# Editing a minibinder against a blue copper domain

The target is a blue (type 1) copper domain-containing protein from Bacteroidota.

Target sequence: MLNVWVWGLFLPLIFRGYNPGTESKAPKIYTVEIREMKFVPAEIRVNKGDTIVWVNRDMVAHNVTEEKSKAWASPLLPVGKSWKMVASKNSAYFCSLHPVMKGRIAVQ

Starting binder sequence: ELKGQKFKYENKDFTIEMNADATEKKDDDGYTYLLYYTLHDKNKDKEEKGKIIVPAGFTYDDLKRLHKNIVKAYQ

Predicted structure:
């Protein structure tokens, strides 16, 4: 192995070959709007540990309820209120007041 | 008195009926009434039921938009 001070343009390439860089793991924050009786976007793709914020921008109250087992649910969200949760696994969810409203979290 | 009042939207494919079944007390968020709805999908012979907590100041135009939004979300 050559050190950094060895002559030749190739020395930097050798060191770059050892550590191609680690992807950032900083958690991100994603927003899902609730408006017009829909979750927007209806499907969100996130990493485990990211935060999802639902903001009620509709004209009536809503909630966010996990569909399969009801493992998690927001409180009632009046107009203009928000709720957040840390993503852990793939989930289908809905508004329990308005079952036509469906959403999905895809954890990558 | 709102009990028994009906609000209806209908086209060739859907019927939505809303019934005012109780008056809710206004709270800090301004909600006044609870409405129940049944959406009938005439083509699939299916029903979807739900409820709406109606905010204070909800107008007839707001109710019309709400009916449209429910149908659109179902489709």
């Amino acid at each position: 192995m050559l050190n950094v001070w060895v002559w030749g343009l190739f020395l930097p390439l050798i060191f770059r070959g050892y550590n191609p860089g680690t992807e950032s793991k900083a958690p991100k924050i994603y927003t899902v709007e609730i408006r017009e009786m829909k979750f927007v976007p209806a499907e969100i793709r996130v990493n485990k540990g990211d935060t999802i914020v639902w903001v009620n921008r509709d004209m009536v109250a809503h909630n966010v309820t996990e569909e399969k087992s009801k493992a998690w649910a927001s409180p009632l969200l009046p107009v203009g209120k928000s709720w957040k949760m840390v993503a852990s696994k793939n989930s289908a969810y809905f508004c329990s007041l308005h079952p036509v409203m469906k959403g999905r979290i895809a954890v990558q | 008195e709102l009990k028994g009042q009906k609000f209806k939207y209908e086209n060739k494919d859907f019927t939505i009926e809303m019934n005012a079944d109780a008056t809710e007390k206004k709270d800090d968020d301004g909600y006044t009434y609870l409405l129940y709805y049944t959406l009938h999908d005439k083509n699939k012979d299916k029903e979807e039921k739900g409820k709406i907590i109606v905010p204070a100041g909800f107008t007839y135009d707001d109710l019309k938009r709400l009916h449209k939004n429910i149908v659109k979300a179902y489709q």

All structures here are computed, and each reported effect comes from a prediction about the interface, not from a measurement.

## 1. Binder position 69

With lysine in place of Asn69, the variant is predicted to bind far less strongly than the parent sequence, which is the starting design. Asn69, on the binder's helix, lies against the target's Glu36 and Met37. Lysine forms salt bridges with the target's Glu36 and Asp58 and reaches Met59, but leaves Met37. The new charge pairs may not repay the cost of confining a long, charged side chain beside methionines. The edit is dropped.

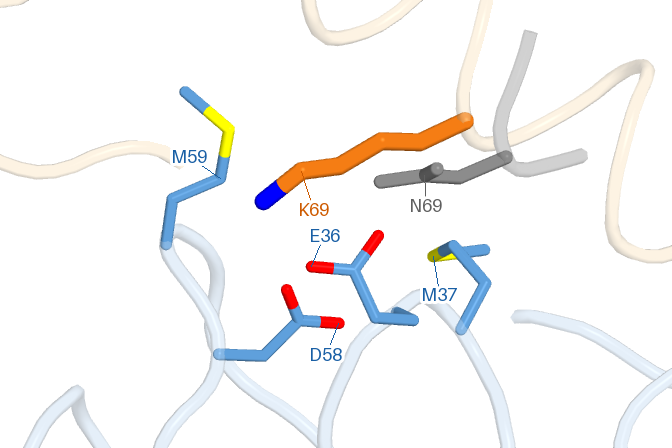
Lysine in place of Asn69 near the target's Glu36, Met37, Asp58 and Met59, with the old side chain gray, the new one orange and target residues blue. Only one of the repeated predictions is pictured each time, with dashes for its possible hydrogen bonds; only those that persist from model to model count as bonds in the text.

## 2. Binder position 52

In silico, serine in place of Ile52 should raise affinity for the target. Isoleucine, on the fourth strand, rests against the target's Val60. Serine keeps that contact and adds a hydrogen bond to the target's His98, while the binder's Asp62 comes against the target's Met59. A small hydroxyl side chain plausibly suits the space beside the histidine better than a branched hydrocarbon. This variant becomes the parent sequence.

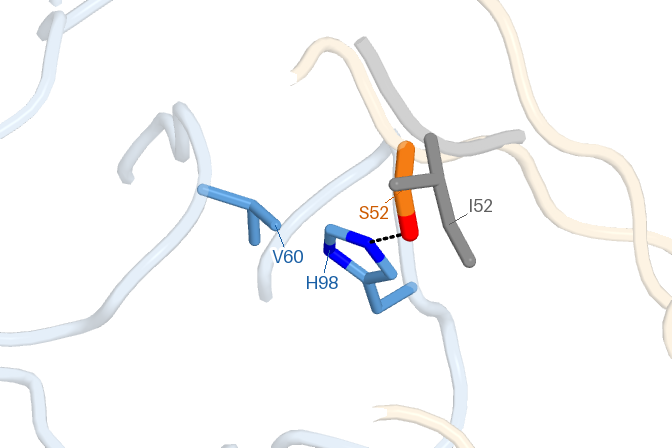
Serine in place of Ile52, with the target's Val60 and His98.

## 3. Binder positions 39 and 58

Consider isoleucine in place of Leu39 together with threonine in place of Phe58. Relative to the parent sequence, predicted affinity is lowered. Leu39, on the third strand, only grazes the target's Val100, whereas the loop residue Phe58 covers the target's Met59 and Val60. Neither replacement stays in contact with the target. Losing an aromatic ring from a hydrophobic patch is the likelier cause, but the edits are not tested separately. Both are dropped.

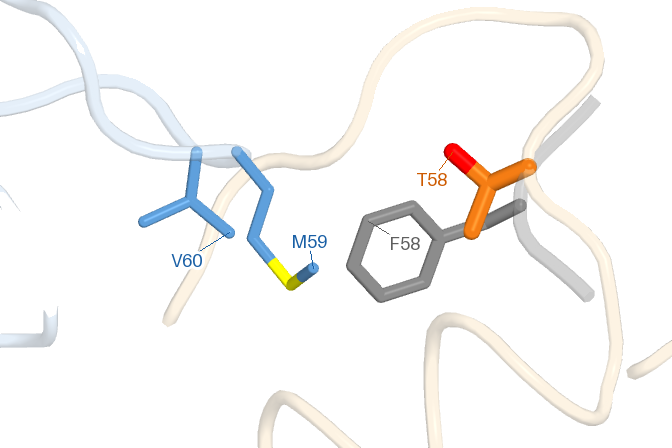
Threonine in place of Phe58, with the target's Met59 and Val60.

## 4. Binder position 55

Judged against the parent sequence, glutamine in place of Pro55 confers diminished predicted binding. Proline, on the fourth strand, sits against the target's Val79. Glutamine loses this contact, and the binder's Asp62 slips off the target's Met59. A compact ring may fit beside the valine better than a flexible polar chain. Proline stays.

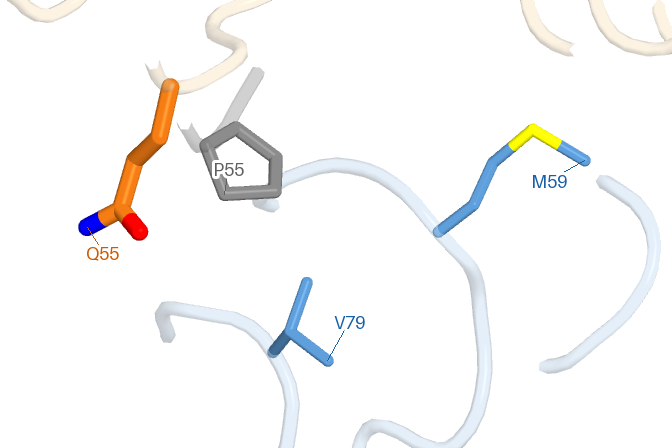
Glutamine in place of Pro55, with the target's Met59 and Val79.

## 5. Binder positions 52 and 67

A variant with isoleucine in place of Ser52 and methionine in place of His67 is predicted to bind less strongly than the parent sequence. Isoleucine touches the target's Val60 and His98, but its side chain cannot hydrogen bond. Helix position 67 makes no lasting target contact with either residue. The result agrees with variant 2, which isolates the preference for serine, although the methionine may also contribute. Neither edit is kept.

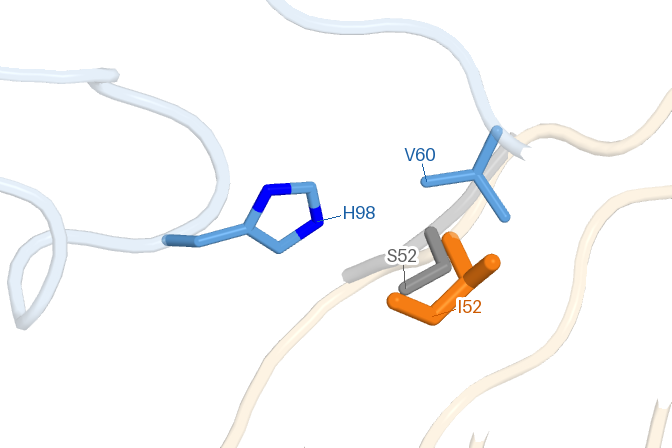
Isoleucine in place of Ser52, with the target's Val60 and His98.

## 6. Binder position 52

In silico, threonine in place of Ser52 should lower affinity. Threonine retains both the contact with the target's Val60 and the hydrogen bond to its His98, so a hydroxyl alone is not enough. The binder's Asp62 loses the target's Met59. Threonine and isoleucine both branch at the beta carbon, which suggests that this site has little room for a branch. Serine stays.

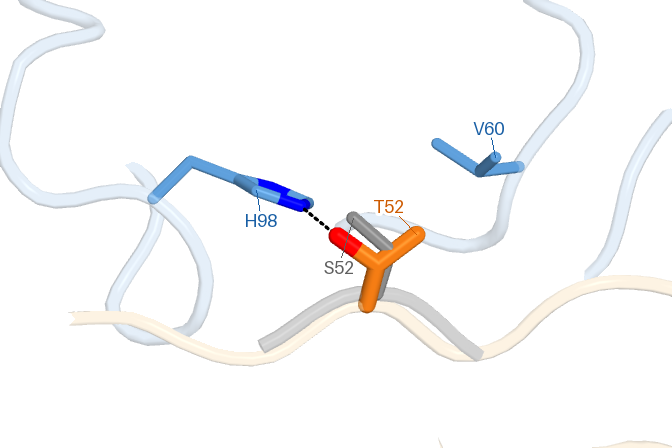
Threonine in place of Ser52, with the target's Val60 and His98.

## 7. Binder position 72

Consider tyrosine in place of Lys72. Predicted affinity is neither raised nor lowered appreciably. This helix lysine just brushes the target's Lys38, and tyrosine makes no sustained target contact. Removing a like charge can help in principle, but this pair is probably too peripheral to matter. The edit is not carried forward.

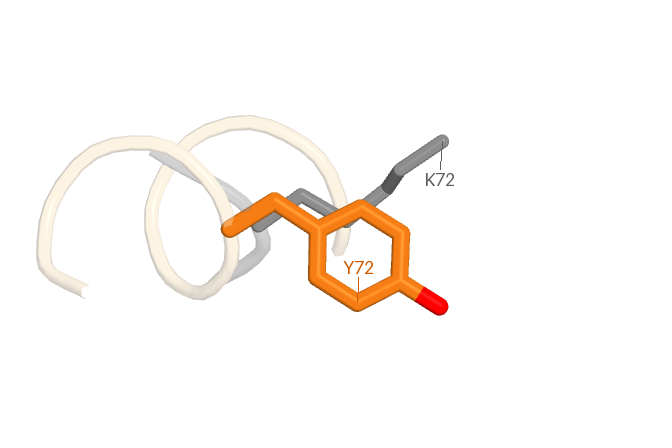
Tyrosine in place of Lys72, with no target residue close enough to be drawn.

## 8. Binder positions 39 and 69

Judged against the parent sequence, lysine in place of Leu39 plus histidine in place of Asn69 confers greatly diminished predicted binding. In the parent sequence, Leu39 skims the target's Val100 and Asn69 meets the target's Glu36. The variant cannot be placed reliably on the target, so its contacts cannot be read. Lysine might disturb the binder's own packing, or histidine might fit poorly at the interface. Both are dropped.

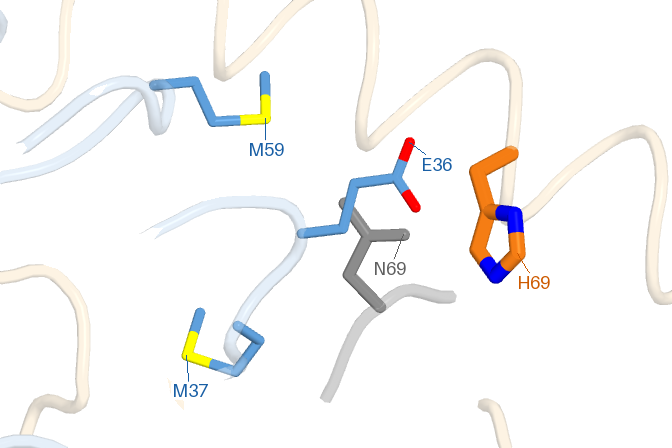
Histidine in place of Asn69, with the variant laid onto the earlier design's pose near the target's Glu36, Met37 and Met59.

## 9. Binder position 51

With leucine in place of Lys51, the variant is predicted to bind about as strongly as the parent sequence. This strand residue hydrogen bonds through its backbone to the target's Leu97 and His98. Leucine preserves those bonds while giving up lysine's packing against Leu97. The position therefore seems to work mainly through its backbone. The parent sequence is unchanged.

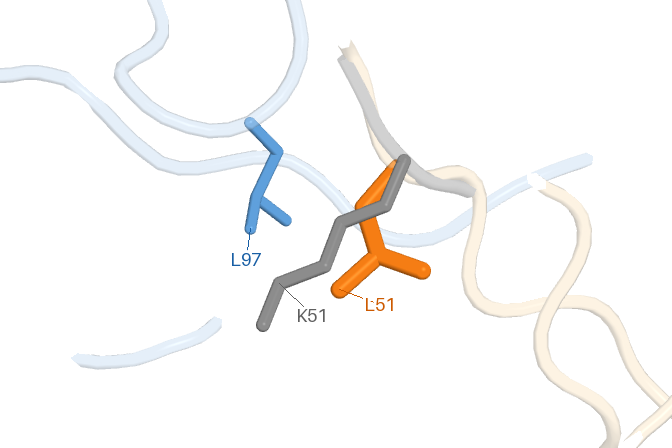
Leucine in place of Lys51, with the target's Leu97.

## 10. Binder position 50

In silico, alanine in place of Gly50 should not noticeably alter affinity. Either residue lies at the fringe of the target's Leu97 and Pro99. The backbone bond from the binder's Lys51 to the target's Leu97 is lost, as is the contact of the binder's Phe58 with the target's Val60. Evidently, not every lost contact carries a predicted cost. Glycine stays.

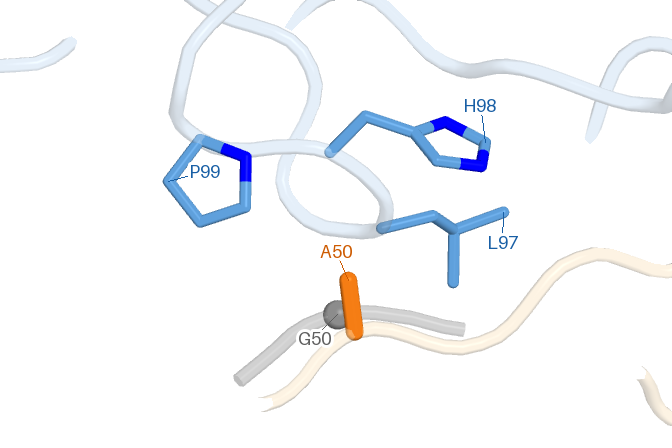
Alanine in place of Gly50, with the target's Leu97, His98 and Pro99.

## 11. Binder position 73

Consider proline in place of Ala73. Relative to the parent sequence, predicted affinity is sharply lowered. Both residues nestle against the target's Met37 and Val100, and the only contact lost is between the binder's Phe58 and the target's Val60. The likelier explanation lies in the backbone: proline lacks the amide hydrogen that a helix uses, and may distort this stretch of the binding face. The edit is dropped.

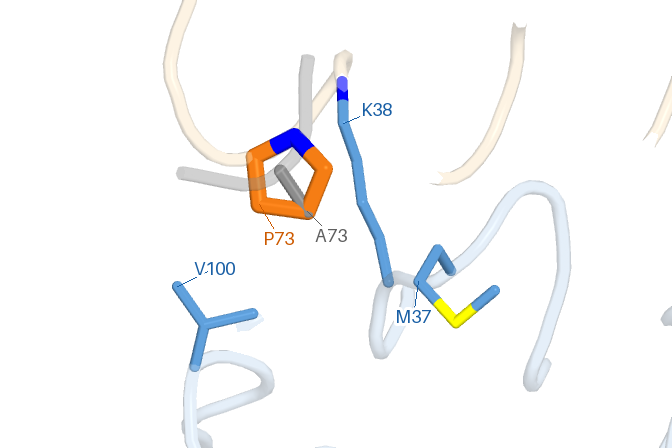
Proline in place of Ala73, with the target's Met37, Lys38 and Val100.

## 12. Binder position 74

Judged against the parent sequence, leucine in place of Tyr74 confers much weaker predicted binding. Both side chains reach from the helix to the target's Val100, so the contacts do not explain the loss. The broad aromatic ring may cover the valine more fully or support the binder's own fold. Tyrosine stays.

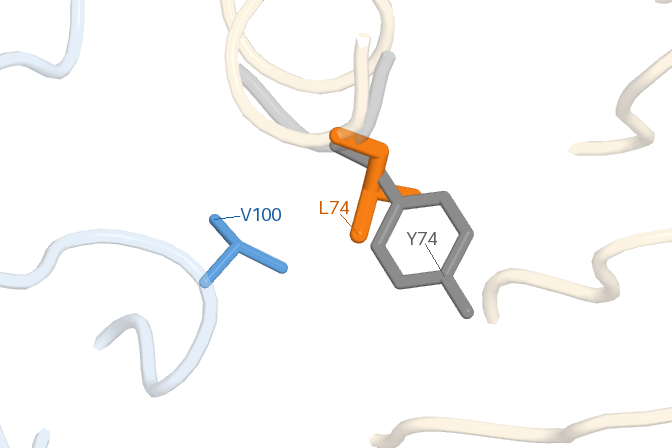
Leucine in place of Tyr74, with the target's Val100.

## 13. Binder positions 53 and 55

A variant with leucine in place of Ile53 and histidine in place of Pro55 is predicted to bind about as strongly as the parent sequence. Leucine keeps isoleucine's contact with the target's Leu76 but loses the backbone hydrogen bond to its Ala61. Histidine only grazes the target's Val79. Meanwhile, the binder's Glu48 gains contact with the target's Pro99 and a hydrogen bond to the backbone of its Val100. Gains and losses may cancel, and in this combination proline is dispensable. Neither edit is kept.

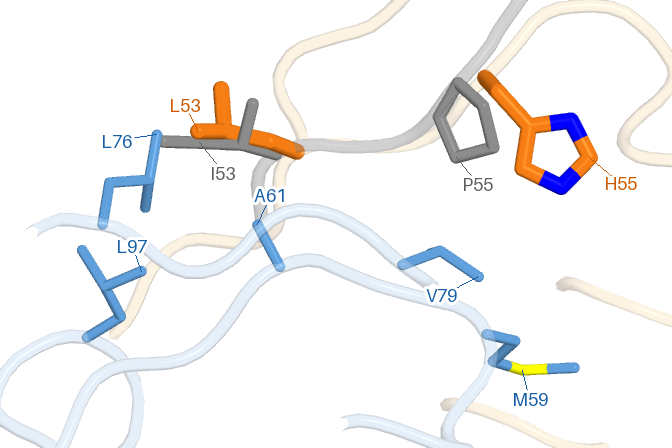
Leucine in place of Ile53 and histidine in place of Pro55, with the target's Met59, Ala61, Leu76, Val79 and Leu97.

## 14. Binder positions 52 and 58

In silico, threonine in place of Ser52 with isoleucine in place of Phe58 should lower affinity greatly. Threonine still hydrogen bonds to the target's His98 and isoleucine still meets its Met59, but neither now touches its Val60. Threonine alone costs less in variant 6, so removing the phenylalanine ring appears to add to the loss. Both edits are dropped.

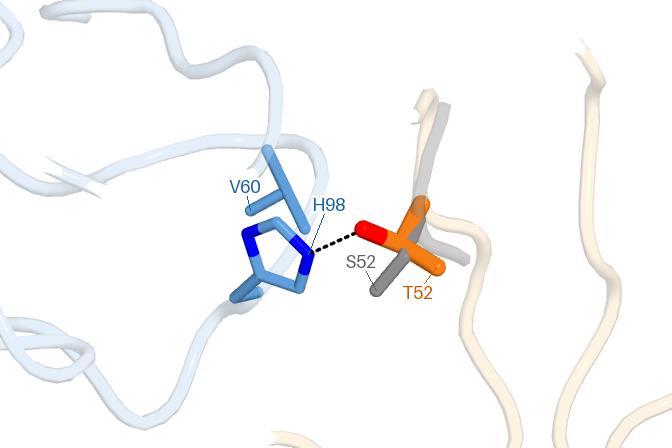
Threonine in place of Ser52, with the target's Val60 and His98.

## 15. Binder positions 25 and 69

Consider glutamate in place of Lys25 together with isoleucine in place of Asn69. Relative to the parent sequence, predicted affinity is raised. Loop position 25 stays clear of the target. Isoleucine keeps asparagine's contact with the target's Glu36 and adds its Met37, while the binder's Leu66 gains the target's Met59 and Phe58 loses the target's Val60. A nonpolar side chain beside methionine is a plausible benefit, consistent with the poor showing of the lysine and histidine variants at position 69. An effect of the glutamate cannot be excluded. Both edits enter the parent sequence.

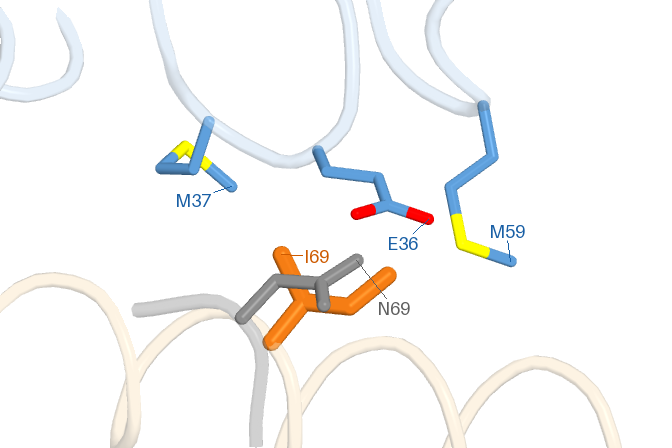
Isoleucine in place of Asn69, with the target's Glu36, Met37 and Met59.

## 16. Binder position 8

Judged against the parent sequence, tyrosine in place of Lys8 confers diminished predicted binding. This position on the first strand has no persistent target contact before or after, and the contacts offer no explanation. Lysine stays.

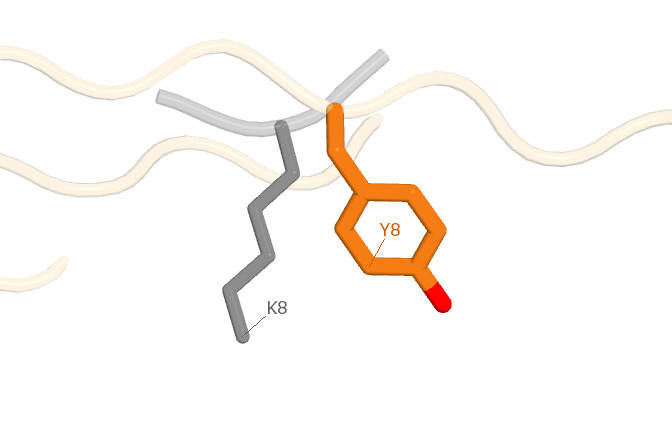
Tyrosine in place of Lys8, with the old binder laid onto the new pose and no target residue close enough to be drawn.

## 17. Binder position 39

With tyrosine in place of Leu39, the variant is predicted to bind more strongly than the parent sequence. Neither side chain holds a contact with the target here. Instead, the binder's loop residue Tyr31 now settles against the target's Ala61 and Pro78 and hydrogen bonds to the backbone of its Val79. The effect seems indirect, perhaps through repacking within the binder that repositions this loop. The edit is kept.

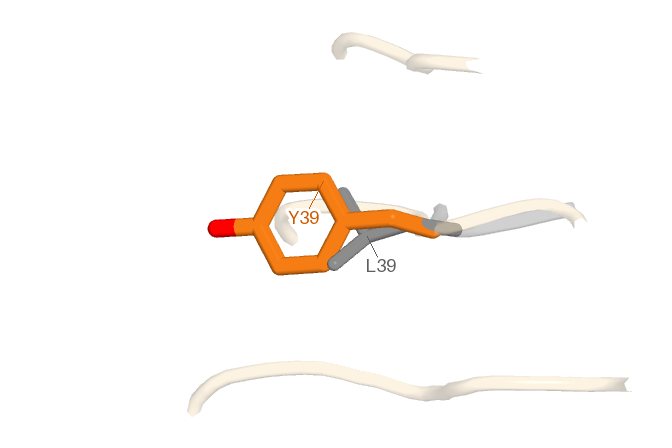
Tyrosine in place of Leu39, with no target residue close enough to be drawn.

## What the target asks of a binder

The best design overall is variant 17, which carries Glu25, Tyr39, Ser52 and Ile69. It is predicted to bind far more strongly than the starting design, with a confidently modelled interface.

Final binder sequence: ELKGQKFKYENKDFTIEMNADATEEKDDDGYTYLLYYTYHDKNKDKEEKGKSIVPAGFTYDDLKRLHKIIVKAYQ

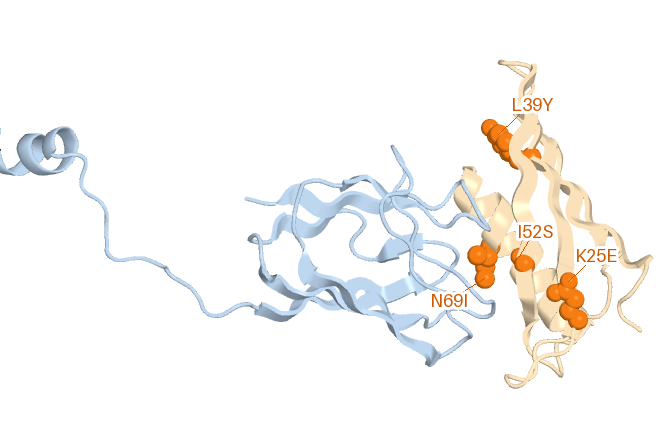
The whole final complex, with the target pale blue, the binder pale orange and the side chains that differ from the start as orange spheres.

The predictions favor a binder that meets the target's largely hydrophobic loops with a strand and a helix. On the strand, binder positions 51 and 53 make backbone hydrogen bonds to the target's Leu97 and Ala61, and both tolerate leucine in the variants tried. Between them, position 52 favors serine, small and able to hydrogen bond to the target's His98. Nearby, the binder's Pro55 meets the target's Val79, and an aromatic ring appears preferable at binder position 58, against the target's Met59.

On the helix, the favored face is mostly nonpolar. The binder's Leu66, Ile69, Ile70 and Ala73 cover the target's Met37, Met59, Val60 and Val100, and position 74 favors tyrosine over leucine. Tyrosine at binder position 39 is also favored, apparently because it helps the binder's Tyr31 reach the target.

The predictions argue against beta-branched residues at binder position 52, glutamine at 55, proline at 73 and tyrosine at 8. They also disfavor lysine at 69, even though it forms salt bridges with the target.